Client: The target is the protein with UniProt accession P78833: MSFPASTHVYIAKIIGKKGEGDKILDLLSKVNEHVLKSEPFTKTYYFARDAKNPDYIFGLELYDSKEVLENSHKTSNPFLAFANYLTSTHAPLAEPLQLLNFKVVDGHLDKDNLGPDAKDYVLYTEYTGDSATLKQQLTVNPKADTSLIIHSLDDPSLYAVVTRYSKSGIEPGPAEISGATSVSQQVIYSGVGFLNRP

The starting antibody Fv, numbered sequentially along each chain, is: VH: QVQLQQWGAGLLKPSETLSLTCAVYGGSFSSYYWSWIRQPPGKGLEWIGEIYYSGSTNYNPSLKSRVTISVETSKNQFSLKLSSVTAADTAVYYCARERYEYGYLDYWGRGTLVTVSS VL: DIEMTQSPDSLAVSLGERATINCRSSQSVLYSSNNKNYLAWYQQNPGQPPKLLIYWASTRESGVPDRFSGSGSGTDFTLTISSLQAEDVAVYYCQQYYSYPYTFGQGTKVEIK

The predicted pose of the binder on its target:
Amino acid sequence: MSFPASTHVYIAKIIGKKGEGDKILDLLSKVNEHVLKSEPFTKTYYFARDAKNPDYIFGLELYDSKEVLENSHKTSNPFLAFANYLTSTHAPLAEPLQLLNFKVVDGHLDKDNLGPDAKDYVLYTEYTGDSATLKQQLTVNPKADTSLIIHSLDDPSLYAVVTRYSKSGIEPGPAEISGATSVSQQVIYSGVGFLNRP
Amino acid sequence: QVQLQQWGAGLLKPSETLSLTCAVYGGSFSSYYWSWIRQPPGKGLEWIGEIYYSGSTNYNPSLKSRVTISVETSKNQFSLKLSSVTAADTAVYYCARERYEYGYLDYWGRGTLVTVSS
Amino acid sequence: DIEMTQSPDSLAVSLGERATINCRSSQSVLYSSNNKNYLAWYQQNPGQPPKLLIYWASTRESGVPDRFSGSGSGTDFTLTISSLQAEDVAVYYCQQYYSYPYTFGQGTKVEIK
């Protein structure tokens, strides 16, 4: 399955203070309900917890373009409630919100919809190195249910890979790329959102 | 209202480098891809490539080895360089705006004829 | 690359009559997830840069007269000028923006008969 060239990928890193993960996800669940009902041009809206820290929320969002994000998603009442909580005097975040912009290089999303009780893992790996080398050497895994290669709009040296197996036994570790450094994060689906619209 | 003004040398000898600049007025620079398109005299349109305000580029593979598009965000300008020109590079060159990341072109510069002598 | 082929290469139409231009893509430009065709039409009057007429195959750009309409889906598209005016003498191009590189049809020249 190919993606249009216009596809915009958003990686959200929402690092909550101790105990904040549940509230953040509760607010995101209301945003997700609005996305499903009213935002048909949002392909992916997926939230997961870091496997080691349940208050770190990882988001993967795919829009038909940044226009959808800017003109539709960010103006919704549930989103505004979520955004207002994050910036409130309660100060629920341990670190500033990180929103990373990417374009799809190659890949595919899950063939099956995730149920709310799915507990499978996603491996998110960031690579930093020579852009031409990374583009040439990073490859889609056709046996993975999700395998995305994405390239930063803001930092030409930054690529990322998102991988998921629904039939997991031992998941492969991140590929090693000569001359590049990498940082990996395992995340667990939170029950909030979707990889492919139901 | 968005306007694009373009300039650069119009007459080149073979092997020289084509260099054009486009300035953007009357609108935001920072949400759109900015493109170069060329049209040989009496012929059709060829997309050369695009640049995002942050510097990210995509090039037509047919030209990739010779093309560089760059951005000067503080001036709302972007530029085209095409190295090692030949007579086949003679064309009107246009700068244009893409609507966000959608690759259709809603505003165009007036064009610059670049002639490569034989 | 997605190749875009227009037909005819040129046509002559009497003032007030209908002009029809066809565009065919070598691959579908329909994205099933949003049900949109990533296809645009441009008008280029003599001595002028191209001007956007239609995007998403059938959506008129602001300021484009109602006599211009686009139709079709997947690989086959049509631009129709319902009542040709003198100012419509131009070359018309289709363009796909589904995948890199973006590509244009070869153009269709419309003249007054």
């Amino acid at each position: 399955m190919s993606f249009p060239a216009s596809t915009h990928v958003y990686i959200a890193k929402i690092i909550g203070k101790k105990g904040e993960g549940d509230k953040i996800l509760d607010l995101l669940s209301k945003v997700n309900e609005h996305v499903l009902k009213s935002e048909p041009f949002t392909k992916t809206y997926y939230f997961a917890r870091d496997a080691k820290n349940p208050d770190y929320i990882f988001g993967l969002e795919l829009y038909d373009s940044k226009e959808v994000l800017e003109n539709s998603h960010k103006t919704s009442n549930p989103f505004l409630a979520f955004a207002n909580y994050l910036t409130s005097t309660h100060a629920p975040l341990a670190e500033p919100l990180q929103l990373l912009n990417f374009k799809v290089v190659d890949g595919h999303l899950d063939k099956d919809n995730l149920g709310p009780d799915a507990k499978d893992y996603v491996l998110y790996t960031e690579y930093t190195g020579d852009s031409a080398t990374l583009k040439q050497q990073l490859t889609v895994n056709p046996k993975a249910d999700t395998s995305l290669i994405i390239h930063s709009l803001d930092d030409p040296s930054l690529y990322a890979v998102v991988t998921r197996y629904s039939k997991s036994g031992i998941e492969p570790g991140p590929a090693e790329i000569s001359g590049a450094t990498s940082v990996s994060q395992q995340v667990i689906y939170s029950g909030v959102g979707f990889l492919n619209r139901p | 209202q968005v306007q694009l003004q373009q300039w650069g040398a119009g007459l080149l000898k073979p092997s020289e480098t084509l260099s054009l600049t486009c300035a953007v007025y009357g609108g935001s620079f920072s949400s759109y891809y900015w493109s170069w398109i060329r049209q040989p005299p009496g012929k059709g349109l060829e997309w050369i490539g695009e640049i995002y305000y942050s510097g990210s580029t995509n090039y037509n593979p047919s030209l990739k080895s010779r093309v560089t598009i760059s951005v000067e965000t503080s001036k709302n300008q972007f530029s085209l360089k095409l190295s090692s020109v030949t007579a086949a590079d003679t064309a009107v060159y246009y700068c244009a705006r893409e609507r966000y990341e959608y690759g259709y072109l809603d505003y165009w510069g007036r064009g610059t004829l670049v002639t490569v002598s034989s | 690359d997605i190749e875009m082929t227009q037909s005819p290469d040129s046509l002559a139409v009497s003032l007030g009559e209908r002009a029809t231009i066809n565009c065919r893509s070598s691959q579908s430009v329909l994205y099933s997830s949003n049900n949109k065709n990533y296809l645009a039409w441009y008008q280029q009057n003599p001595g002028q840069p191209p001007k956007l007429l239609i995007y998403w195959a059938s959506t008129r750009e602001s300021g484009v007269p109602d006599r211009f309409s686009g139709s079709g889906s997947g690989t086959d598209f049509t631009l129709t000028i319902s009542s040709l005016q003198a100012e419509d003498v131009a070359v018309y191009y289709c363009q796909q923006y589904y995948s890199y590189p973006y590509t244009f049809g070869q153009g269709t020249k419309v003249e007054i008969k």

Consultant: Every structure and every effect on binding discussed here is computed, not measured.

Client: Suppose someone swaps in heavy N58D + heavy K64Q + heavy E101D. Is that an upgrade for binding?

Consultant: No, the prediction is more of a wash. In CDR-H3, heavy E101 lies against target S6, H8 and K66, hydrogen bonding to H8 and the K66 backbone. The shorter aspartate keeps K66 but trades S6 and H8 for a hydrogen bond to target S65, plausibly an even exchange. Heavy K64Q removes a framework charge near the like-charged target K135, and heavy 58 in CDR-H2 makes no lasting contact either way. Light Y100 gains a hydrogen bond to target K103. The starting design remains the baseline.

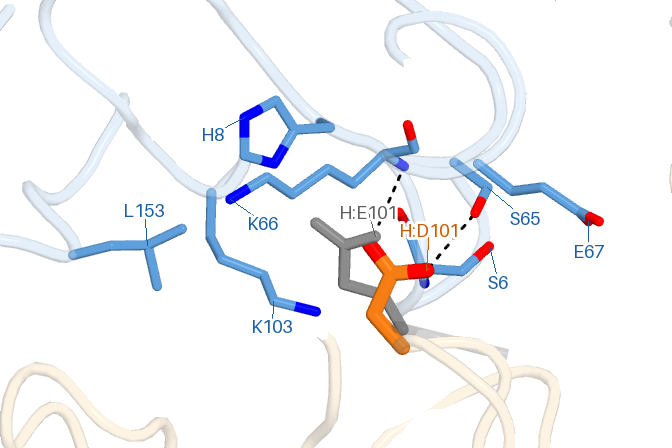
Heavy E101D, with the old side chain gray, the new one orange, and target residues including H8, S65 and K66 blue. Here and below, any dashes link polar atoms that lie close in one sampled model; a bond that most other predictions lack is treated as absent in the text.

Client: Is the heavy E101D + light Y100W mutant better, worse or the same as the baseline?

Consultant: Far worse, by prediction. Light Y100 in CDR-L3 normally rests on target A5, but this mutant cannot be placed reliably on the target. Since heavy E101D is tolerated in the previous mutant, suspicion falls on the tryptophan, which may be too bulky beside the target's N-terminal loop.

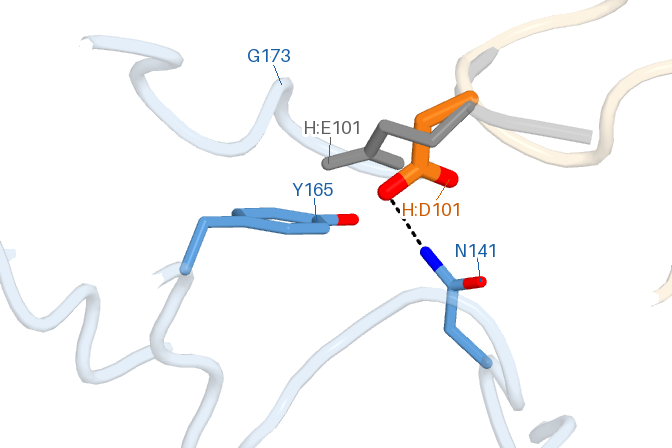
Heavy E101D, with the old binder overlaid on the new pose, near target N141, Y165 and G173.

Client: Does heavy S56Y + heavy E101D + light Y102R help or hurt?

Consultant: Neither, as modelled, so the baseline stands. In CDR-H2, heavy S56 touches only target L153, whereas tyrosine spreads across K103, H151, S152 and L153. Heavy D101 again bonds to target S65 and K66, adding a salt bridge to K103. However, arginine at light 102 in CDR-L3 only grazes target A5, where the tyrosine sits snugly, and heavy Y102 loses target S6. Gains and losses may cancel.

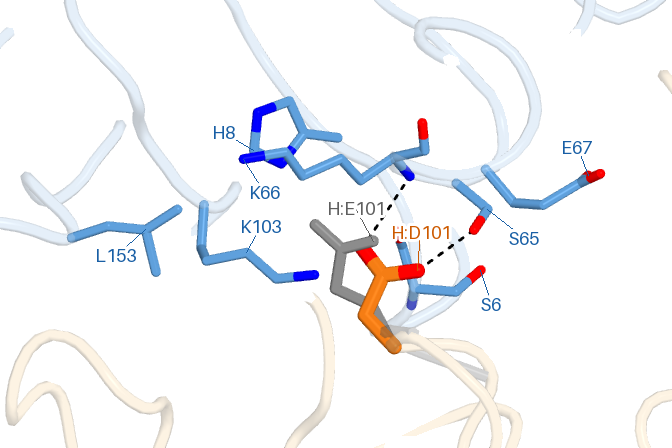
Heavy E101D among target residues including S65, K66 and K103.

Client: Assess whether heavy Y102V + light Y31V + light K36I damages binding.

Consultant: It does; predicted binding suffers badly. In the baseline, heavy Y102 contacts target S6, S65 and E67 and hydrogen bonds to S65, while in CDR-L1, light Y31 meets target P4 and light K36 meets target F41. The mutant has no trustworthy bound arrangement. Short, branched side chains probably cannot span those gaps, though the blame cannot be pinned on any one.

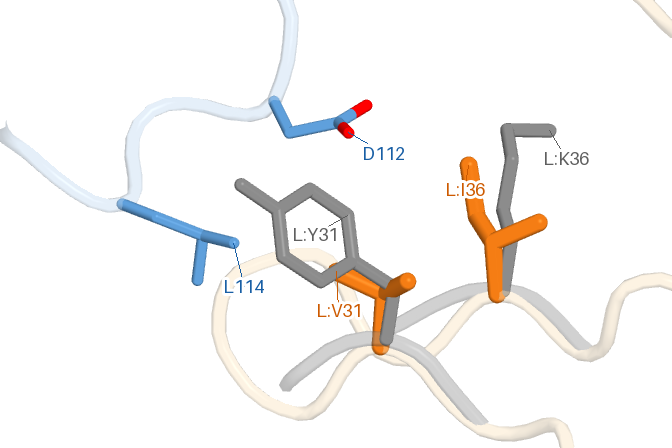
Light Y31V + light K36I, with the old binder overlaid on the new pose, near target D112 and L114.

Client: Is the interaction likely to be reinforced by heavy Y52W + heavy Y53H + heavy S56Y + heavy E101D?

Consultant: Yes, it is predicted to be reinforced, and this becomes the baseline. Heavy Y56 again covers target K103 and H151 through L153, and heavy D101 bonds to target S65 and the K66 backbone. In CDR-H2, heavy 52 shifts from target L153 to K66 as tryptophan, while heavy 53 stays out of contact. Light S33 gains a backbone hydrogen bond with target K43. The broad ring at heavy 56 is an appealing explanation, but it also appears in a neutral mutant, so its companions seem to matter.

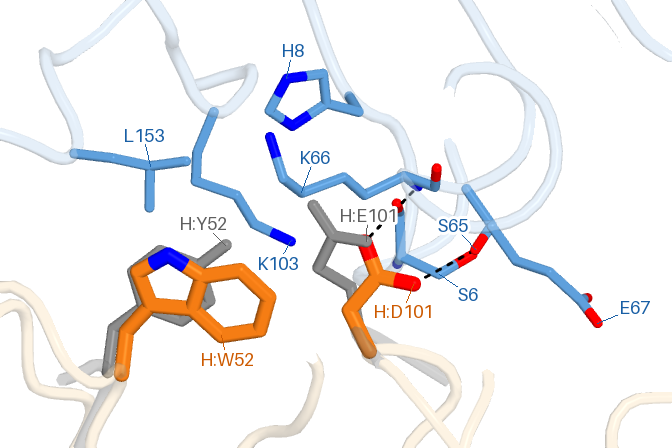
Heavy E101D + heavy Y52W, with target residues including S65, K66 and L153.

Client: Does the heavy W52Y + heavy H53Y + heavy Y102W mutant bind more tightly than that baseline?

Consultant: Yes, it is computed to bind more tightly, and all three substitutions carry forward. Tyrosine at heavy 102 lies against target S65 and E67; tryptophan covers D64, S65 and V68 and still hydrogen bonds to E67. Its larger ring, which retains a hydrogen bond donor, may suit this junction of loop and helix. The restored heavy Y52 regains target L153 and hydrogen bonds to K66, so it could share the credit. Heavy 53 still has no stable partner.

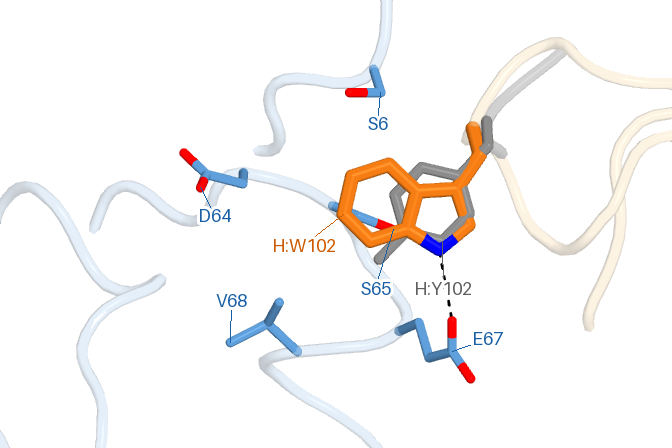
Heavy Y102W beside target S6, D64, S65, E67 and V68.

Client: Would swapping in heavy S31D + light S99T + light Y102W be an upgrade?

Consultant: No, it is expected to be a wash, and none is kept. Heavy 31 in CDR-H1 goes from no contact to brushing target K66. Light 99 in CDR-L3 exchanges a faint touch on target A5 for contact with M1, and light 102 sits on target A5 with either ring. Heavy Y100 and W102 add packing against target E70 and E67 respectively, without evident benefit.

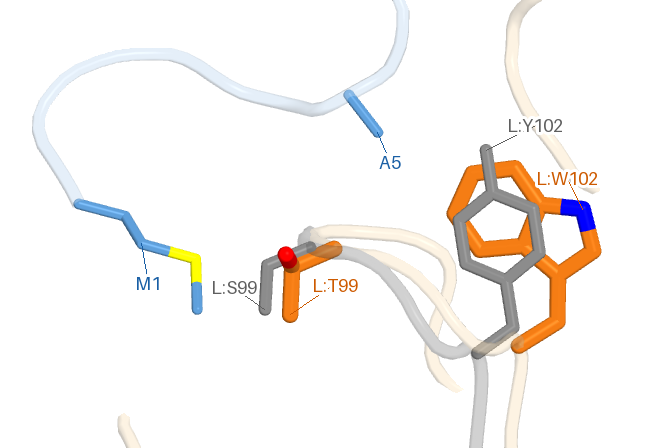
Light S99T + light Y102W beside target M1 and A5.

Client: Is heavy N58D alone better, worse or the same?

Consultant: The same, in the prediction. Neither asparagine nor aspartate engages the target steadily. Nearby heavy S54 picks up target D154, but the baseline stays.

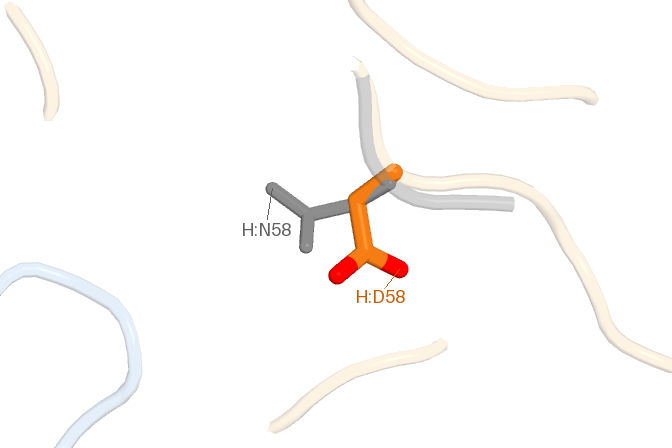
Heavy N58D, with no target residue near enough to draw.

Client: Does light N34H help or hurt?

Consultant: It hurts predicted binding, so asparagine stays. Light N34 in CDR-L1 nestles against target F41 and D64 and hydrogen bonds to D64. Histidine keeps all that and adds a bond to the target P40 backbone, while light Y31 gains target D64. The contacts do not explain the decline.

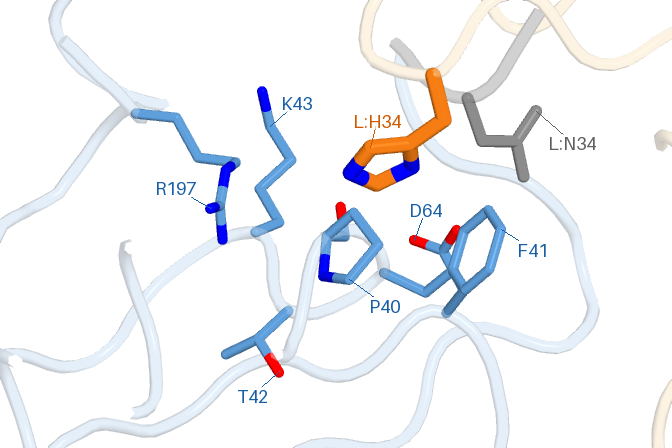
Light N34H, with target residues including P40, F41 and D64.

Client: Assess whether heavy Y53H damages binding.

Consultant: It doesn't; modelled binding is stable, and the baseline keeps tyrosine. Neither ring holds on to the target, which suggests that heavy 53 is a bystander in the earlier gains.

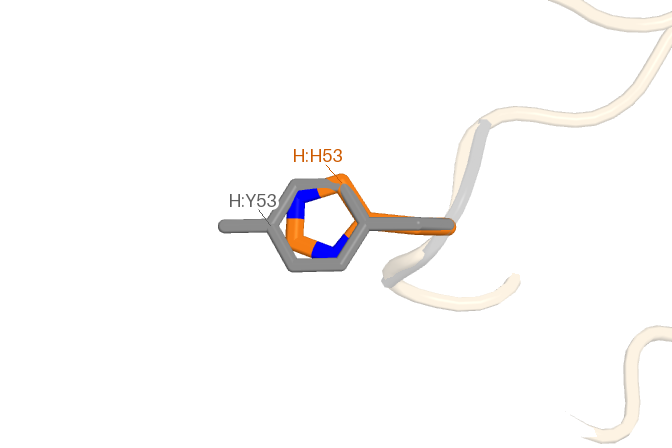
Heavy Y53H, with no target residue within drawing range.

Client: Is the interaction likely to be reinforced by light S99T?

Consultant: No, it is predicted to be left as is. Serine and threonine both merely skim target A5, so the extra methyl group seems to find little to do. Serine stays.

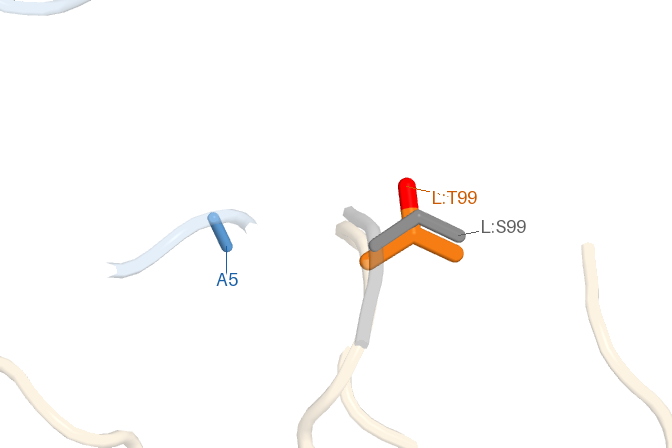
Light S99T beside target A5.

Client: Does heavy S31D + heavy N58D + heavy K64Q bind more tightly than the baseline?

Consultant: Yes, slightly more tightly by prediction, and it becomes the baseline. None of these positions has a stable target contact before or after, so contacts offer no explanation. Each substitution makes the antibody more negative, and a weak long-range attraction to target lysines is conceivable. Yet each also appears in a neutral mutant, so any such effect may need them together.

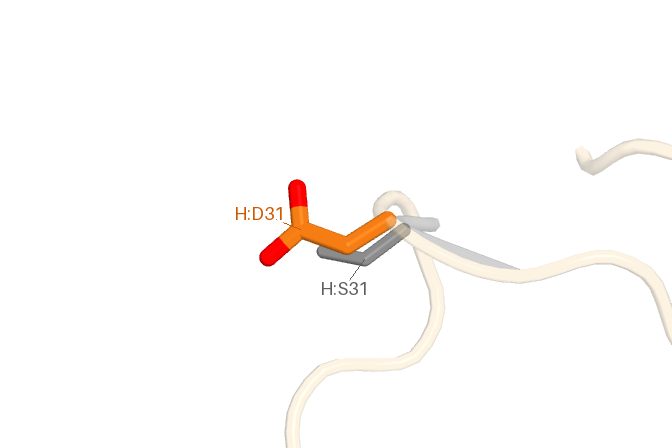
Heavy S31D, with no target residue close enough to show.

Client: Suppose someone swaps in heavy D31S + heavy Y53H + light N35Y. Is that an upgrade?

Consultant: No, a slight predicted downgrade, and it is dropped. None of the three, including light 35 in CDR-L1, engages the target in either form. Elsewhere, heavy R99 loses its salt bridge to target E67, heavy Y33 leaves target K103, and light N34 loses its packing against target D64, although light S33 gains contact with target K43. The cost may therefore be indirect. Heavy Y53H is neutral alone, which points toward the other two.

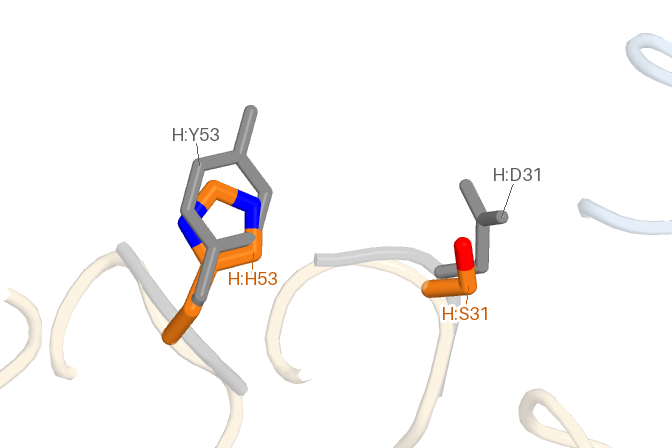
Heavy D31S + heavy Y53H, with no target residue near enough to appear.

Client: Is heavy Y100N + light S33W better, worse or the same?

Consultant: Worse, as computed. Heavy Y100 in CDR-H3 leans on target E67 and hydrogen bonds to N71; the shorter asparagine keeps only E67. Light S33 in CDR-L1 hydrogen bonds to target K43, whereas tryptophan lies against K43 and R197 and bonds to D64. Heavy D31 gains a salt bridge to target K66 and heavy W102 reaches target S6, but heavy R99 loses its bridge to target E67, and packing disappears between heavy Y52 and target K66 and between light N34 and target D64. Either substitution could be unsettling its neighbours.

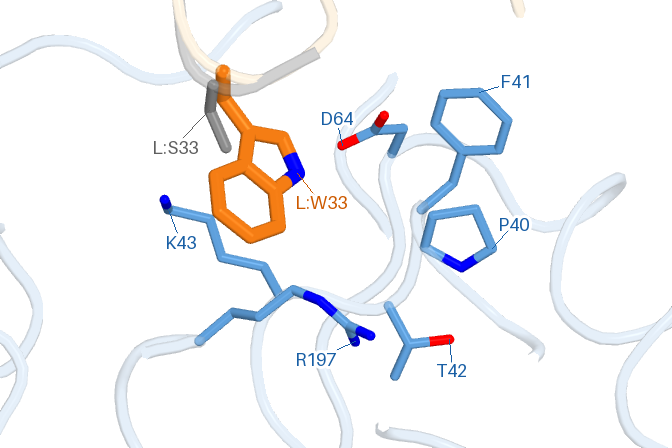
Light S33W, with target residues including K43, D64 and R197.

Client: Which design is best overall?

Consultant: The one carrying heavy S31D + heavy S56Y + heavy N58D + heavy K64Q + heavy E101D + heavy Y102W, with the light chain unchanged. It is predicted to bind far better than the start, with a confidently modelled interface: VH: QVQLQQWGAGLLKPSETLSLTCAVYGGSFSDYYWSWIRQPPGKGLEWIGEIYYSGYTDYNPSLQSRVTISVETSKNQFSLKLSSVTAADTAVYYCARERYDWGYLDYWGRGTLVTVSS VL: DIEMTQSPDSLAVSLGERATINCRSSQSVLYSSNNKNYLAWYQQNPGQPPKLLIYWASTRESGVPDRFSGSGSGTDFTLTISSLQAEDVAVYYCQQYYSYPYTFGQGTKVEIK

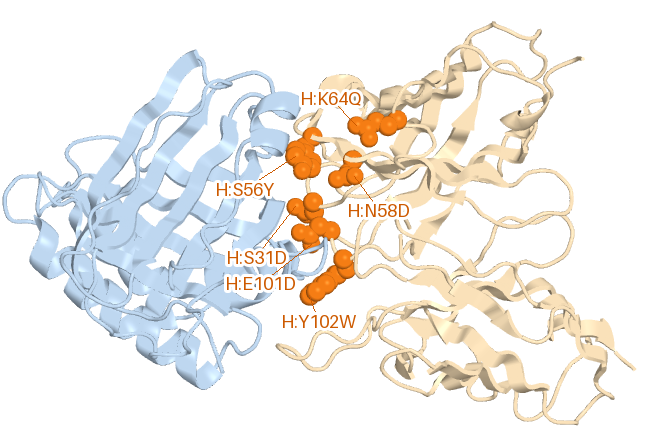
The whole final complex, with the target pale blue, the binder pale orange and side chains that differ from the start as orange spheres.

Client: What does this target want from a binder?

Consultant: The predictions favor aromatic and charged side chains in CDR-H3 against the target stretch from D64 to N71. Heavy W102 covers target D64, S65, E67 and V68, heavy D101 bonds to target S65 and the K66 backbone, heavy Y100 reaches target N71, and heavy R99 pairs with target E67. In CDR-H2, they favor tyrosines at heavy 52 and 56 around target L153, whose backbone bonds to heavy S54. The gains come in combinations, so individual credit is uncertain, and extra negative charge outside the contacts offers a slight benefit at most.

On the light chain, the predictions favor keeping the tyrosines at 31, 38, 98, 100 and 102 around target P4 and A5, though light 102 tolerates change, along with small polar residues at light 33 and 34 facing target K43 and D64. They argue against histidine at light 34 and, from combined substitutions only, against tryptophan at light 33 or 100 and against shortening heavy 100, heavy 102, light 31 or light 36. Added contacts alone do not ensure better predicted binding.